The target is a bacterial DUF5329 domain-containing protein.

Target sequence: MLMILSFHTSCFAGTTEEIASLLLFVEQSGCTFIRNGKHYDAPEARKHIAKKYNYFKDRIHTAEEFIHYSATKSTMSGQPYRVVCNGEGMTSSDWLLAELDKVRTTILEEDHETPDNNTDD

Starting nanobody, numbered sequentially along the chain: QVQLVESGGGLVQAGGSLRLSCAASGSDGPPIVMGWYRQAPGKQRELVAAIDFDGNTEYADSVKGRFTISRDNAKNTVYLQMNSLKPGDTAVYYCNLRTEDLRGTPDYWGQGTQVTVSS

Predicted structure:
Amino acid sequence: MLMILSFHTSCFAGTTEEIASLLLFVEQSGCTFIRNGKHYDAPEARKHIAKKYNYFKDRIHTAEEFIHYSATKSTMSGQPYRVVCNGEGMTSSDWLLAELDKVRTTILEEDHETPDNNTDD
Amino acid sequence: QVQLVESGGGLVQAGGSLRLSCAASGSDGPPIVMGWYRQAPGKQRELVAAIDFDGNTEYADSVKGRFTISRDNAKNTVYLQMNSLKPGDTAVYYCNLRTEDLRGTPDYWGQGTQVTVSS
């Protein structure tokens, strides 16, 4: 493979940009979020997810790990977090993984420059 | 590697109070859940109280309203304030710490501290 191909290829978004996109997606979703049977609006959910992200930052090196540690389940009970959008519910994990896939697909279609990867410790 | 240092147990008369503390060190990542379990002679170890990093709590029904768990994240320390103690609270109290990775949650346990409530 020639190195010429490297600087003409599309680049993937860095982990920091993917996580930022997911947090924005949560905040702007207008969905209802359910943790341990209690209901929260989207800004409250975003705040909670961001707090878990900051707490687990040293363990989070990918967007998938961000979803796992920050948005998947109660650390106390192990109950999956759920989201309800337009009357339809699913796990928070599945919802965010689907959005992550869209983020990655959109970046490939839009060209071209990768944001700086966030490489936490 | 993980070390849990418990303190605060002892003998107290019914109606009295004790405060347990447990400091955690040496974990590979930040503690996710810290808590207290107890085991009375001849009984299974049972959850007393747990607290996550965000301050969410869980209590056994038998201690609700009497015990309060709290946490100092800067010190990785958990506290159990035990009020209105009853003889039935007599047990060895164990500190528990959980961390989480993608494959599961390892548990770590303290050595236990005796709490004895005399009538």

None of these binders has been made or tested, and every structure and binding effect here is computed.

The first mutant has proline in place of Ile51, in the binder's CDR2, and what this does to predicted binding is weaken it. Neither version settles reliably on the target, so contacts cannot explain the result. Proline restricts the backbone and lacks an amide hydrogen, which may disturb the base of the loop. The starting sequence remains the current lead.

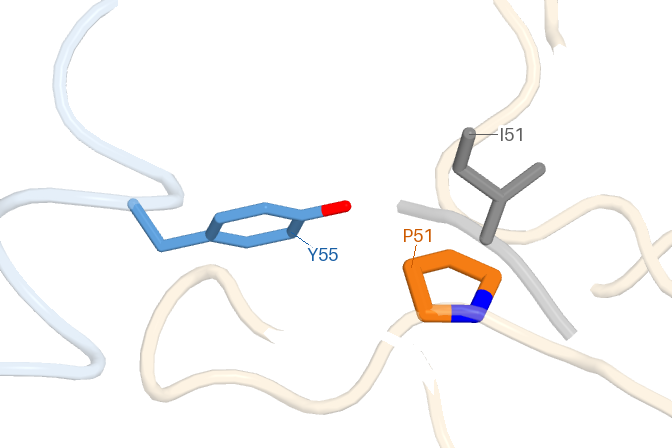
Proline in place of Ile51 with target Tyr55, the old binder laid onto the new pose; in close-ups the old side chain is gray, the new one orange and target residues blue. The close-ups each come from a single predicted structure, whose polar contacts are dashed; only those that persist from model to model count as bonds in the text.

Grafting isoleucine in place of Pro31 in CDR1 and histidine in place of Leu102 in CDR3 onto the current lead leaves its predicted grip about the same. One swap frees the backbone and the other adds a polar ring, but the binder's placement stays uncertain and their effects cannot be separated. Neither is kept.

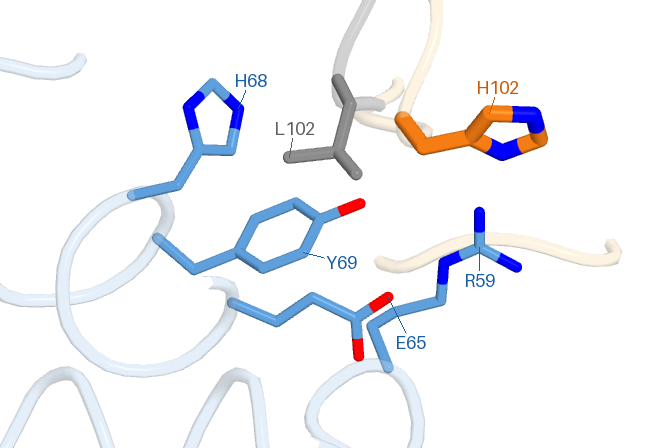
Histidine in place of Leu102, with target Arg59, Glu65, His68 and Tyr69.

In the next mutant, glycine in place of Phe53 renders the binder less sticky toward the target in the model. There are no dependable contacts to compare. Glycine strips an aromatic ring from CDR2 and makes the loop more flexible, either of which could be costly. Phe53 stays.

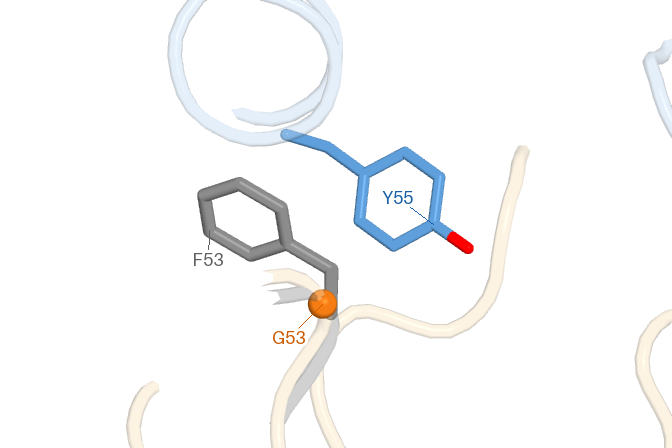
Glycine in place of Phe53 with target Tyr55, the old binder laid onto the new pose.

For binding to the target, glutamate in place of Thr99 is predicted to be detrimental. The swap adds a negative charge to CDR3, just ahead of the binder's acidic Glu100 and Asp101. Crowding like charges may be unfavorable, though no trustworthy model of the complex supports that idea. The swap is dropped.

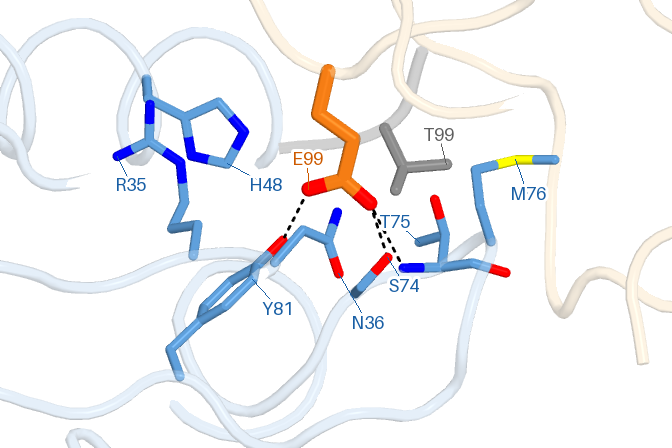
Glutamate in place of Thr99 with target Arg35, Asn36, His48, Ser74, Thr75, Met76 and Tyr81, the old binder laid onto the new pose.

What phenylalanine in place of Val33 does to computed binding is leave it roughly as it is. This CDR1 position gains a much larger hydrophobic side chain, yet the binder still finds no definite seat on the target. The current lead keeps its valine.

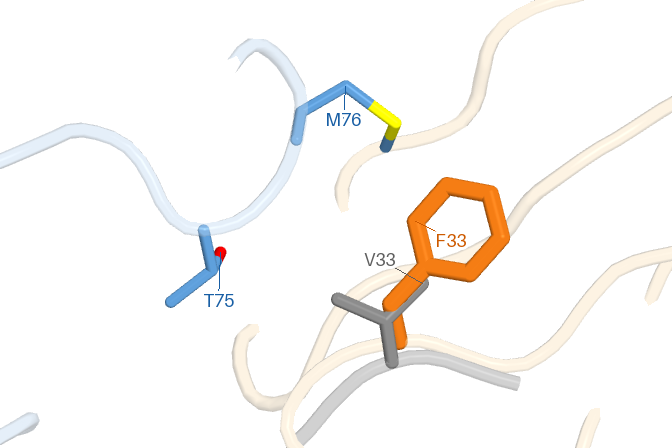
Phenylalanine in place of Val33, with target Thr75 and Met76.

Adding tyrosine in place of Phe53 in CDR2 and lysine in place of Leu102 in CDR3 leaves the current lead's predicted grip essentially unchanged. Tyrosine preserves the aromatic ring, while lysine puts a positive charge on a formerly hydrophobic position. With the docking unresolved, both could be harmless or they could offset each other. Neither carries forward.

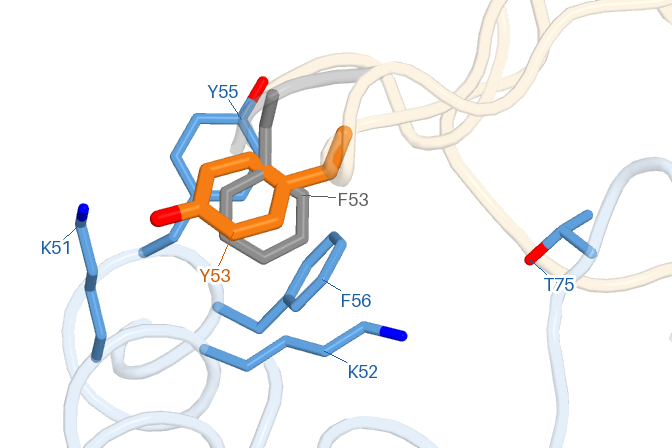
Tyrosine in place of Phe53, with target Lys51, Lys52, Tyr55, Phe56 and Thr75.

Lysine in place of Glu58, on the flank of CDR2, makes the binder neither more nor less sticky in the prediction. A full charge reversal passes with little effect, and no reliable interface exists to show why. Glu58 is retained.

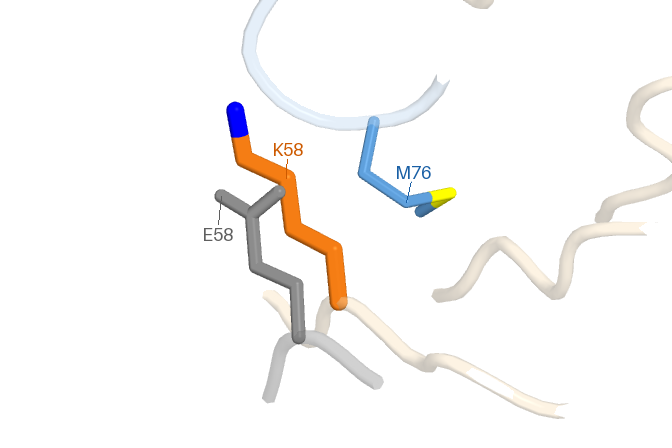
Lysine in place of Glu58, with target Met76.

For predicted binding, leucine in place of Phe53 is harmful, and the swap is discarded. Contacts again offer no guidance, but the variants at this CDR2 position can be compared. Glycine and leucine both do worse, whereas the mutant containing tyrosine holds level. This suggests a preference for a flat aromatic ring that hydrophobicity alone does not satisfy.

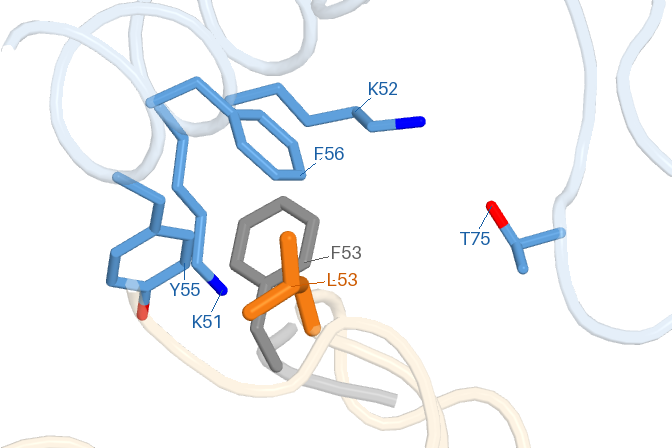
Leucine in place of Phe53, with target Lys51, Lys52, Tyr55, Phe56 and Thr75.

What tyrosine in place of Asp101 does to modelled binding is reduce it. A small acidic side chain in CDR3 becomes a bulky aromatic one. Aspartate often helps shape turns, so the loop may suffer, but the binder's position is too uncertain to tell. The current lead is still the starting sequence.

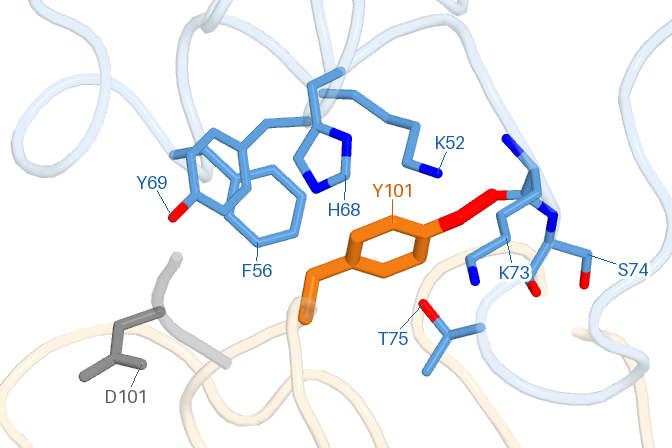
Tyrosine in place of Asp101 with target Lys52, Phe56, His68, Tyr69, Lys73, Ser74 and Thr75, the old binder laid onto the new pose.

Grafting leucine in place of Glu100 onto the current lead greatly improves its predicted grip. With glutamate at this CDR3 position, the binder has no well-defined placement. With leucine it gains one, and the new side chain nestles against the target's Phe56 and Tyr69. Burying a carboxylate against aromatic rings means giving up favorable interactions with water, whereas leucine benefits from leaving water behind. It probably supplies a hydrophobic anchor, and this mutant becomes the current lead.

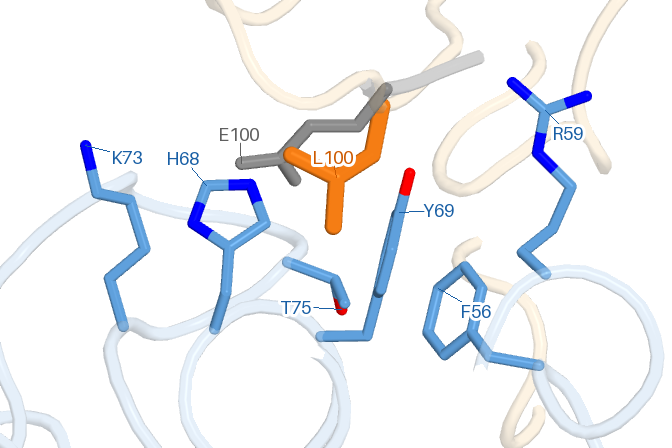
Leucine in place of Glu100, with target Phe56, Arg59, His68, Tyr69, Lys73 and Thr75.

In the following mutant, proline in place of Leu102 renders the binder far less sticky, according to the model. In the current lead, this CDR3 leucine rests on the target's His68 and Tyr69. With proline, the whole placement becomes uncertain again. Histidine and lysine here had little apparent effect, but they came in paired swaps before the binder had a defined interface. Proline may both remove useful packing and bend the loop that presents Leu100. Leu102 stays.

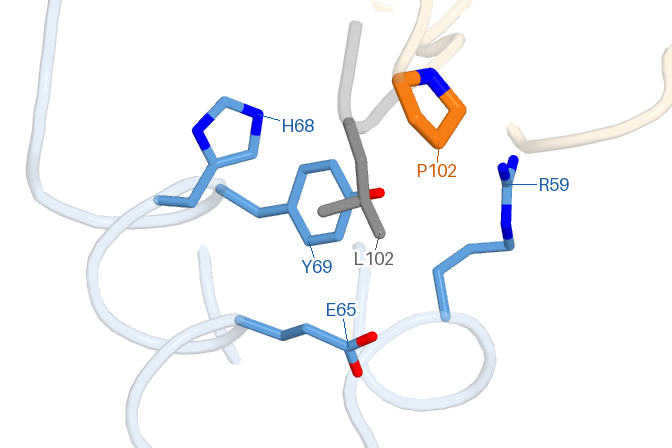
Proline in place of Leu102, with target Arg59, Glu65, His68 and Tyr69.

For binding to the target, lysine in place of Pro30 in CDR1 is predicted to be beneficial. The proline lies against the target's Tyr55 and Phe56. Lysine keeps that packing, extends it to Arg59, hydrogen bonds to the backbone of Tyr55 and forms a salt bridge with the target's Asp58. It seems well suited because its hydrocarbon stem can cover the rings while its charged tip reaches an acid.

The interface also shifts elsewhere. The binder's Arg98 gains a hydrogen bond to the backbone of target Met76, while its Ala50 loses contact with Met76 and its Asp52 and Arg71 lose hydrogen bonds to target Thr75 and Tyr55, respectively. Lys30 joins Leu100 in the current lead.

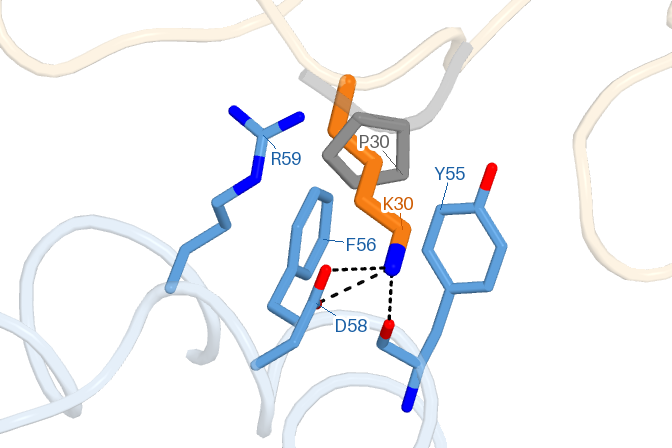
Lysine in place of Pro30, with target Tyr55, Phe56, Asp58 and Arg59.

What aspartate in place of the binder's Glu58 does to predicted binding is leave it much the same. Both acids only graze the target's Met76, so shortening this CDR2 side chain changes little, in keeping with the earlier indifference to lysine. The binder's Asp52 regains its hydrogen bond to target Thr75, without an evident benefit. The current lead is unchanged.

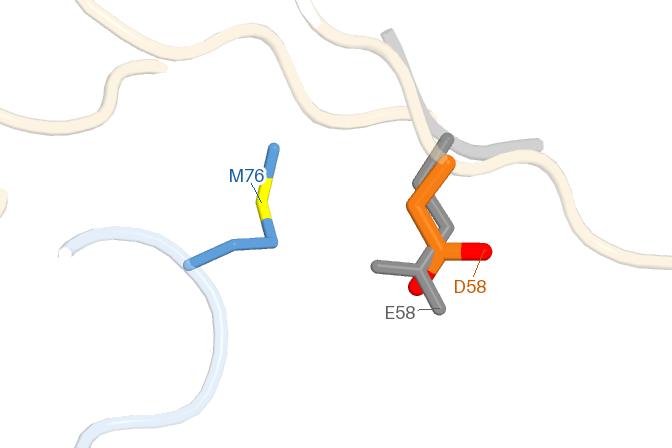
Aspartate in place of Glu58, with target Met76.

Grafting phenylalanine in place of Ile32 in CDR1 and aspartate in place of Thr105 in CDR3 onto the current lead sharply loosens its predicted grip. Phenylalanine touches the target's Phe56 and Thr75, as isoleucine does, and aspartate forms a salt bridge with target Lys73 where threonine has no lasting partner. The binder's Val33 and Asp52 also gain contacts with Thr75, and its Phe53 with target Lys51.

However, the binder's Lys30 comes away from target Phe56 and Arg59, and its Asp28 loses a backbone hydrogen bond to Arg59. The larger ring may be displacing CDR1, although neither swap can be blamed individually. New contacts do not guarantee a better design, and both swaps are dropped.

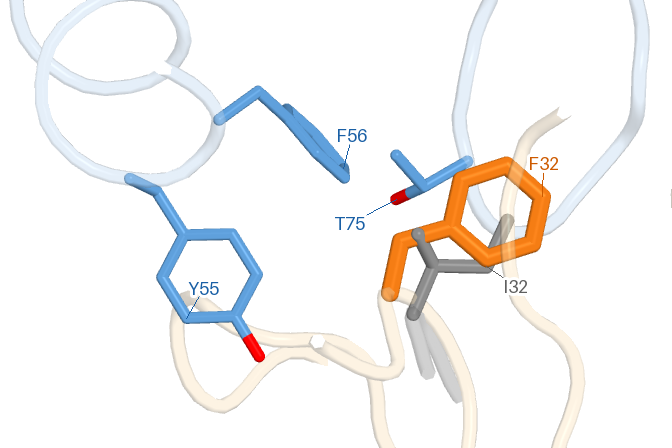
Phenylalanine in place of Ile32, with target Tyr55, Phe56 and Thr75.

Methionine in place of Arg98 is expected to render the binder much less sticky. This CDR3 arginine donates a hydrogen bond to the backbone of the target's Met76, whereas methionine merely brushes Thr75. Methionine is also long and flexible, but its side chain has no hydrogen bond donor, which probably accounts for much of the loss. Arg98 stays.

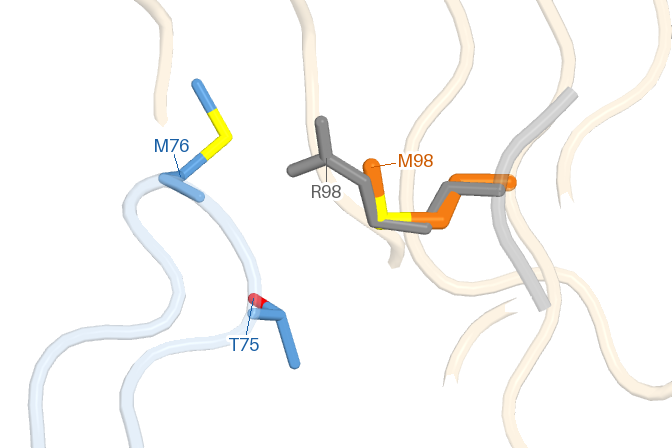
Methionine in place of Arg98, with target Thr75 and Met76.

For predicted binding, proline in place of Leu100 together with aspartate in place of Leu102, both in CDR3, is severely detrimental. Proline still meets the target's Phe56 and Tyr69 and also touches Arg59, but aspartate gives up leucine's hold on His68 and Tyr69. The binder's Lys30 loses its salt bridge to target Asp58 and its packing on Arg59. Contacts gained by binder Val33, Phe53 and Arg71 do not compensate. A stiffened loop, lost hydrophobic packing and an acid near the target's Glu65 could each contribute. Both leucines are retained.

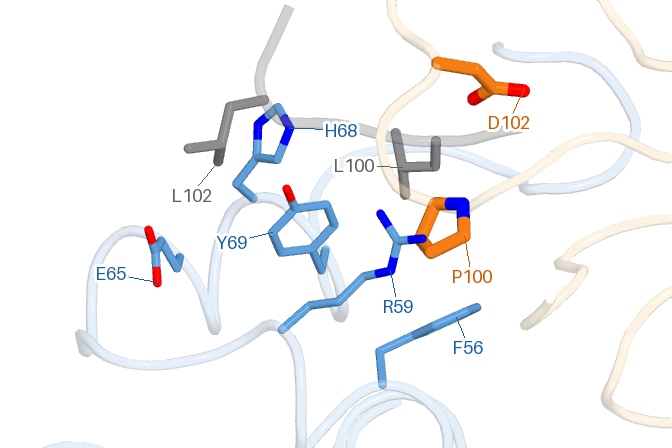
Proline in place of Leu100 and aspartate in place of Leu102, with target Phe56, Arg59, Glu65, His68 and Tyr69.

What methionine in place of Asp52 does to computed binding is weaken it greatly. Both side chains sit against the target's Met76, so the contacts do not explain the decline. The short aspartate may help organize CDR2, and it can hydrogen bond to target Thr75, as it does in several other mutants. A hydrophobic neighbor is evidently no guarantee that a hydrophobic swap will help. Asp52 stays.

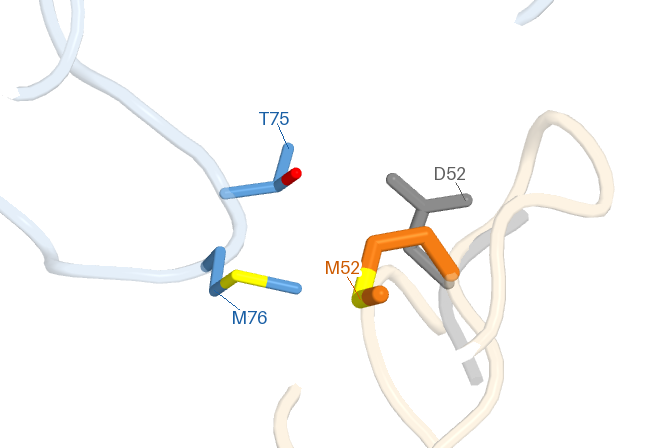
Methionine in place of Asp52, with target Thr75 and Met76.

Grafting aspartate in place of Glu58 in CDR2 and glutamine in place of Pro106 in CDR3 onto the current lead improves its predicted grip. The binder's position 58 still only skims target Met76, and neither residue at 106 makes a stable contact. The gains lie elsewhere: the binder's Asp52 hydrogen bonds to target Thr75, and the backbone of its Leu102 to target Tyr69.

The aspartate swap alone restores the Thr75 bond without improving predicted binding, which points to glutamine or to the combination. Removing proline may let CDR3 settle more comfortably, though glutamine is not tried by itself. Both swaps enter the current lead.

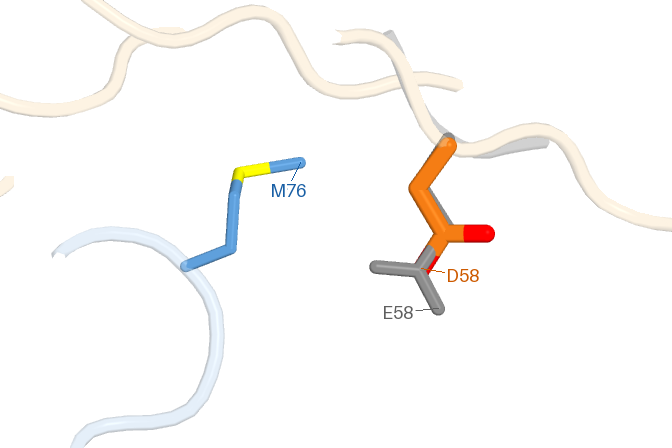
Aspartate in place of Glu58, with target Met76.

In the next mutant, histidine in place of Leu100 renders the binder less sticky in the model. Histidine keeps this CDR3 position's packing on the target's Phe56 and Tyr69 and even adds a hydrogen bond to His68. That bond may not repay the cost of burying a polar ring, a reading consistent with glutamate's poor showing here. Leu100 stays.

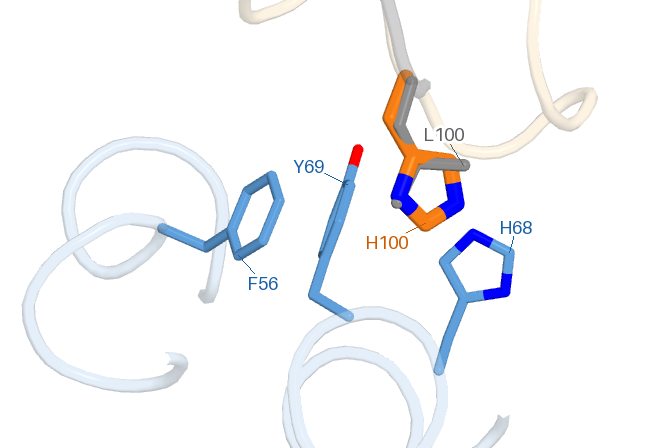
Histidine in place of Leu100, with target Phe56, His68 and Tyr69.

The best design overall carries lysine in place of Pro30, aspartate in place of Glu58, leucine in place of Glu100 and glutamine in place of Pro106. It is predicted to bind far better than the starting nanobody, and its modelled interface is well defined.

Final sequence: QVQLVESGGGLVQAGGSLRLSCAASGSDGKPIVMGWYRQAPGKQRELVAAIDFDGNTDYADSVKGRFTISRDNAKNTVYLQMNSLKPGDTAVYYCNLRTLDLRGTQDYWGQGTQVTVSS

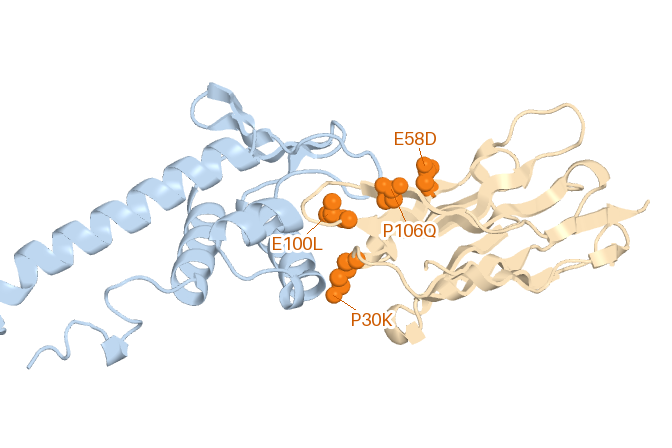
The whole final complex, with the target in pale blue, the binder in pale orange and the side chains that differ from the start as orange spheres.

Against this target, the predictions favor hydrophobic side chains over its helical aromatic residues, with polar contacts around them. Leucine at binder position 100 covers the target's Phe56 and Tyr69, and leucine at 102 lies along Glu65, His68 and Tyr69. In CDR1, lysine at 30 runs across the target's Tyr55, Phe56 and Arg59 and pairs with its Asp58, while isoleucine at 32 fits against Phe56 and Thr75.

At the target's Thr75 and Met76 loop, the models favor a hydrogen bond donor, arginine, at binder position 98 and a short acid, aspartate, at 52. An aromatic ring appears preferable at 53, where phenylalanine meets target Lys52, Tyr55 and Thr75, and the binder's neighboring Asp54 pairs with target Lys51. Binder position 58 is tolerant, and glutamine at 106 is favored alongside aspartate there.

The predictions argue against acidic or polar side chains at binder position 100, proline at 51 or 102, and methionine at 52 or 98. Glutamate at 99 and tyrosine at 101 also fare poorly, though without a reliable interface to interpret. They likewise disfavor combining a bulky ring at 32 with an acid at 105, or proline at 100 with an acid at 102, pairs that add some contacts while disturbing those of Lys30.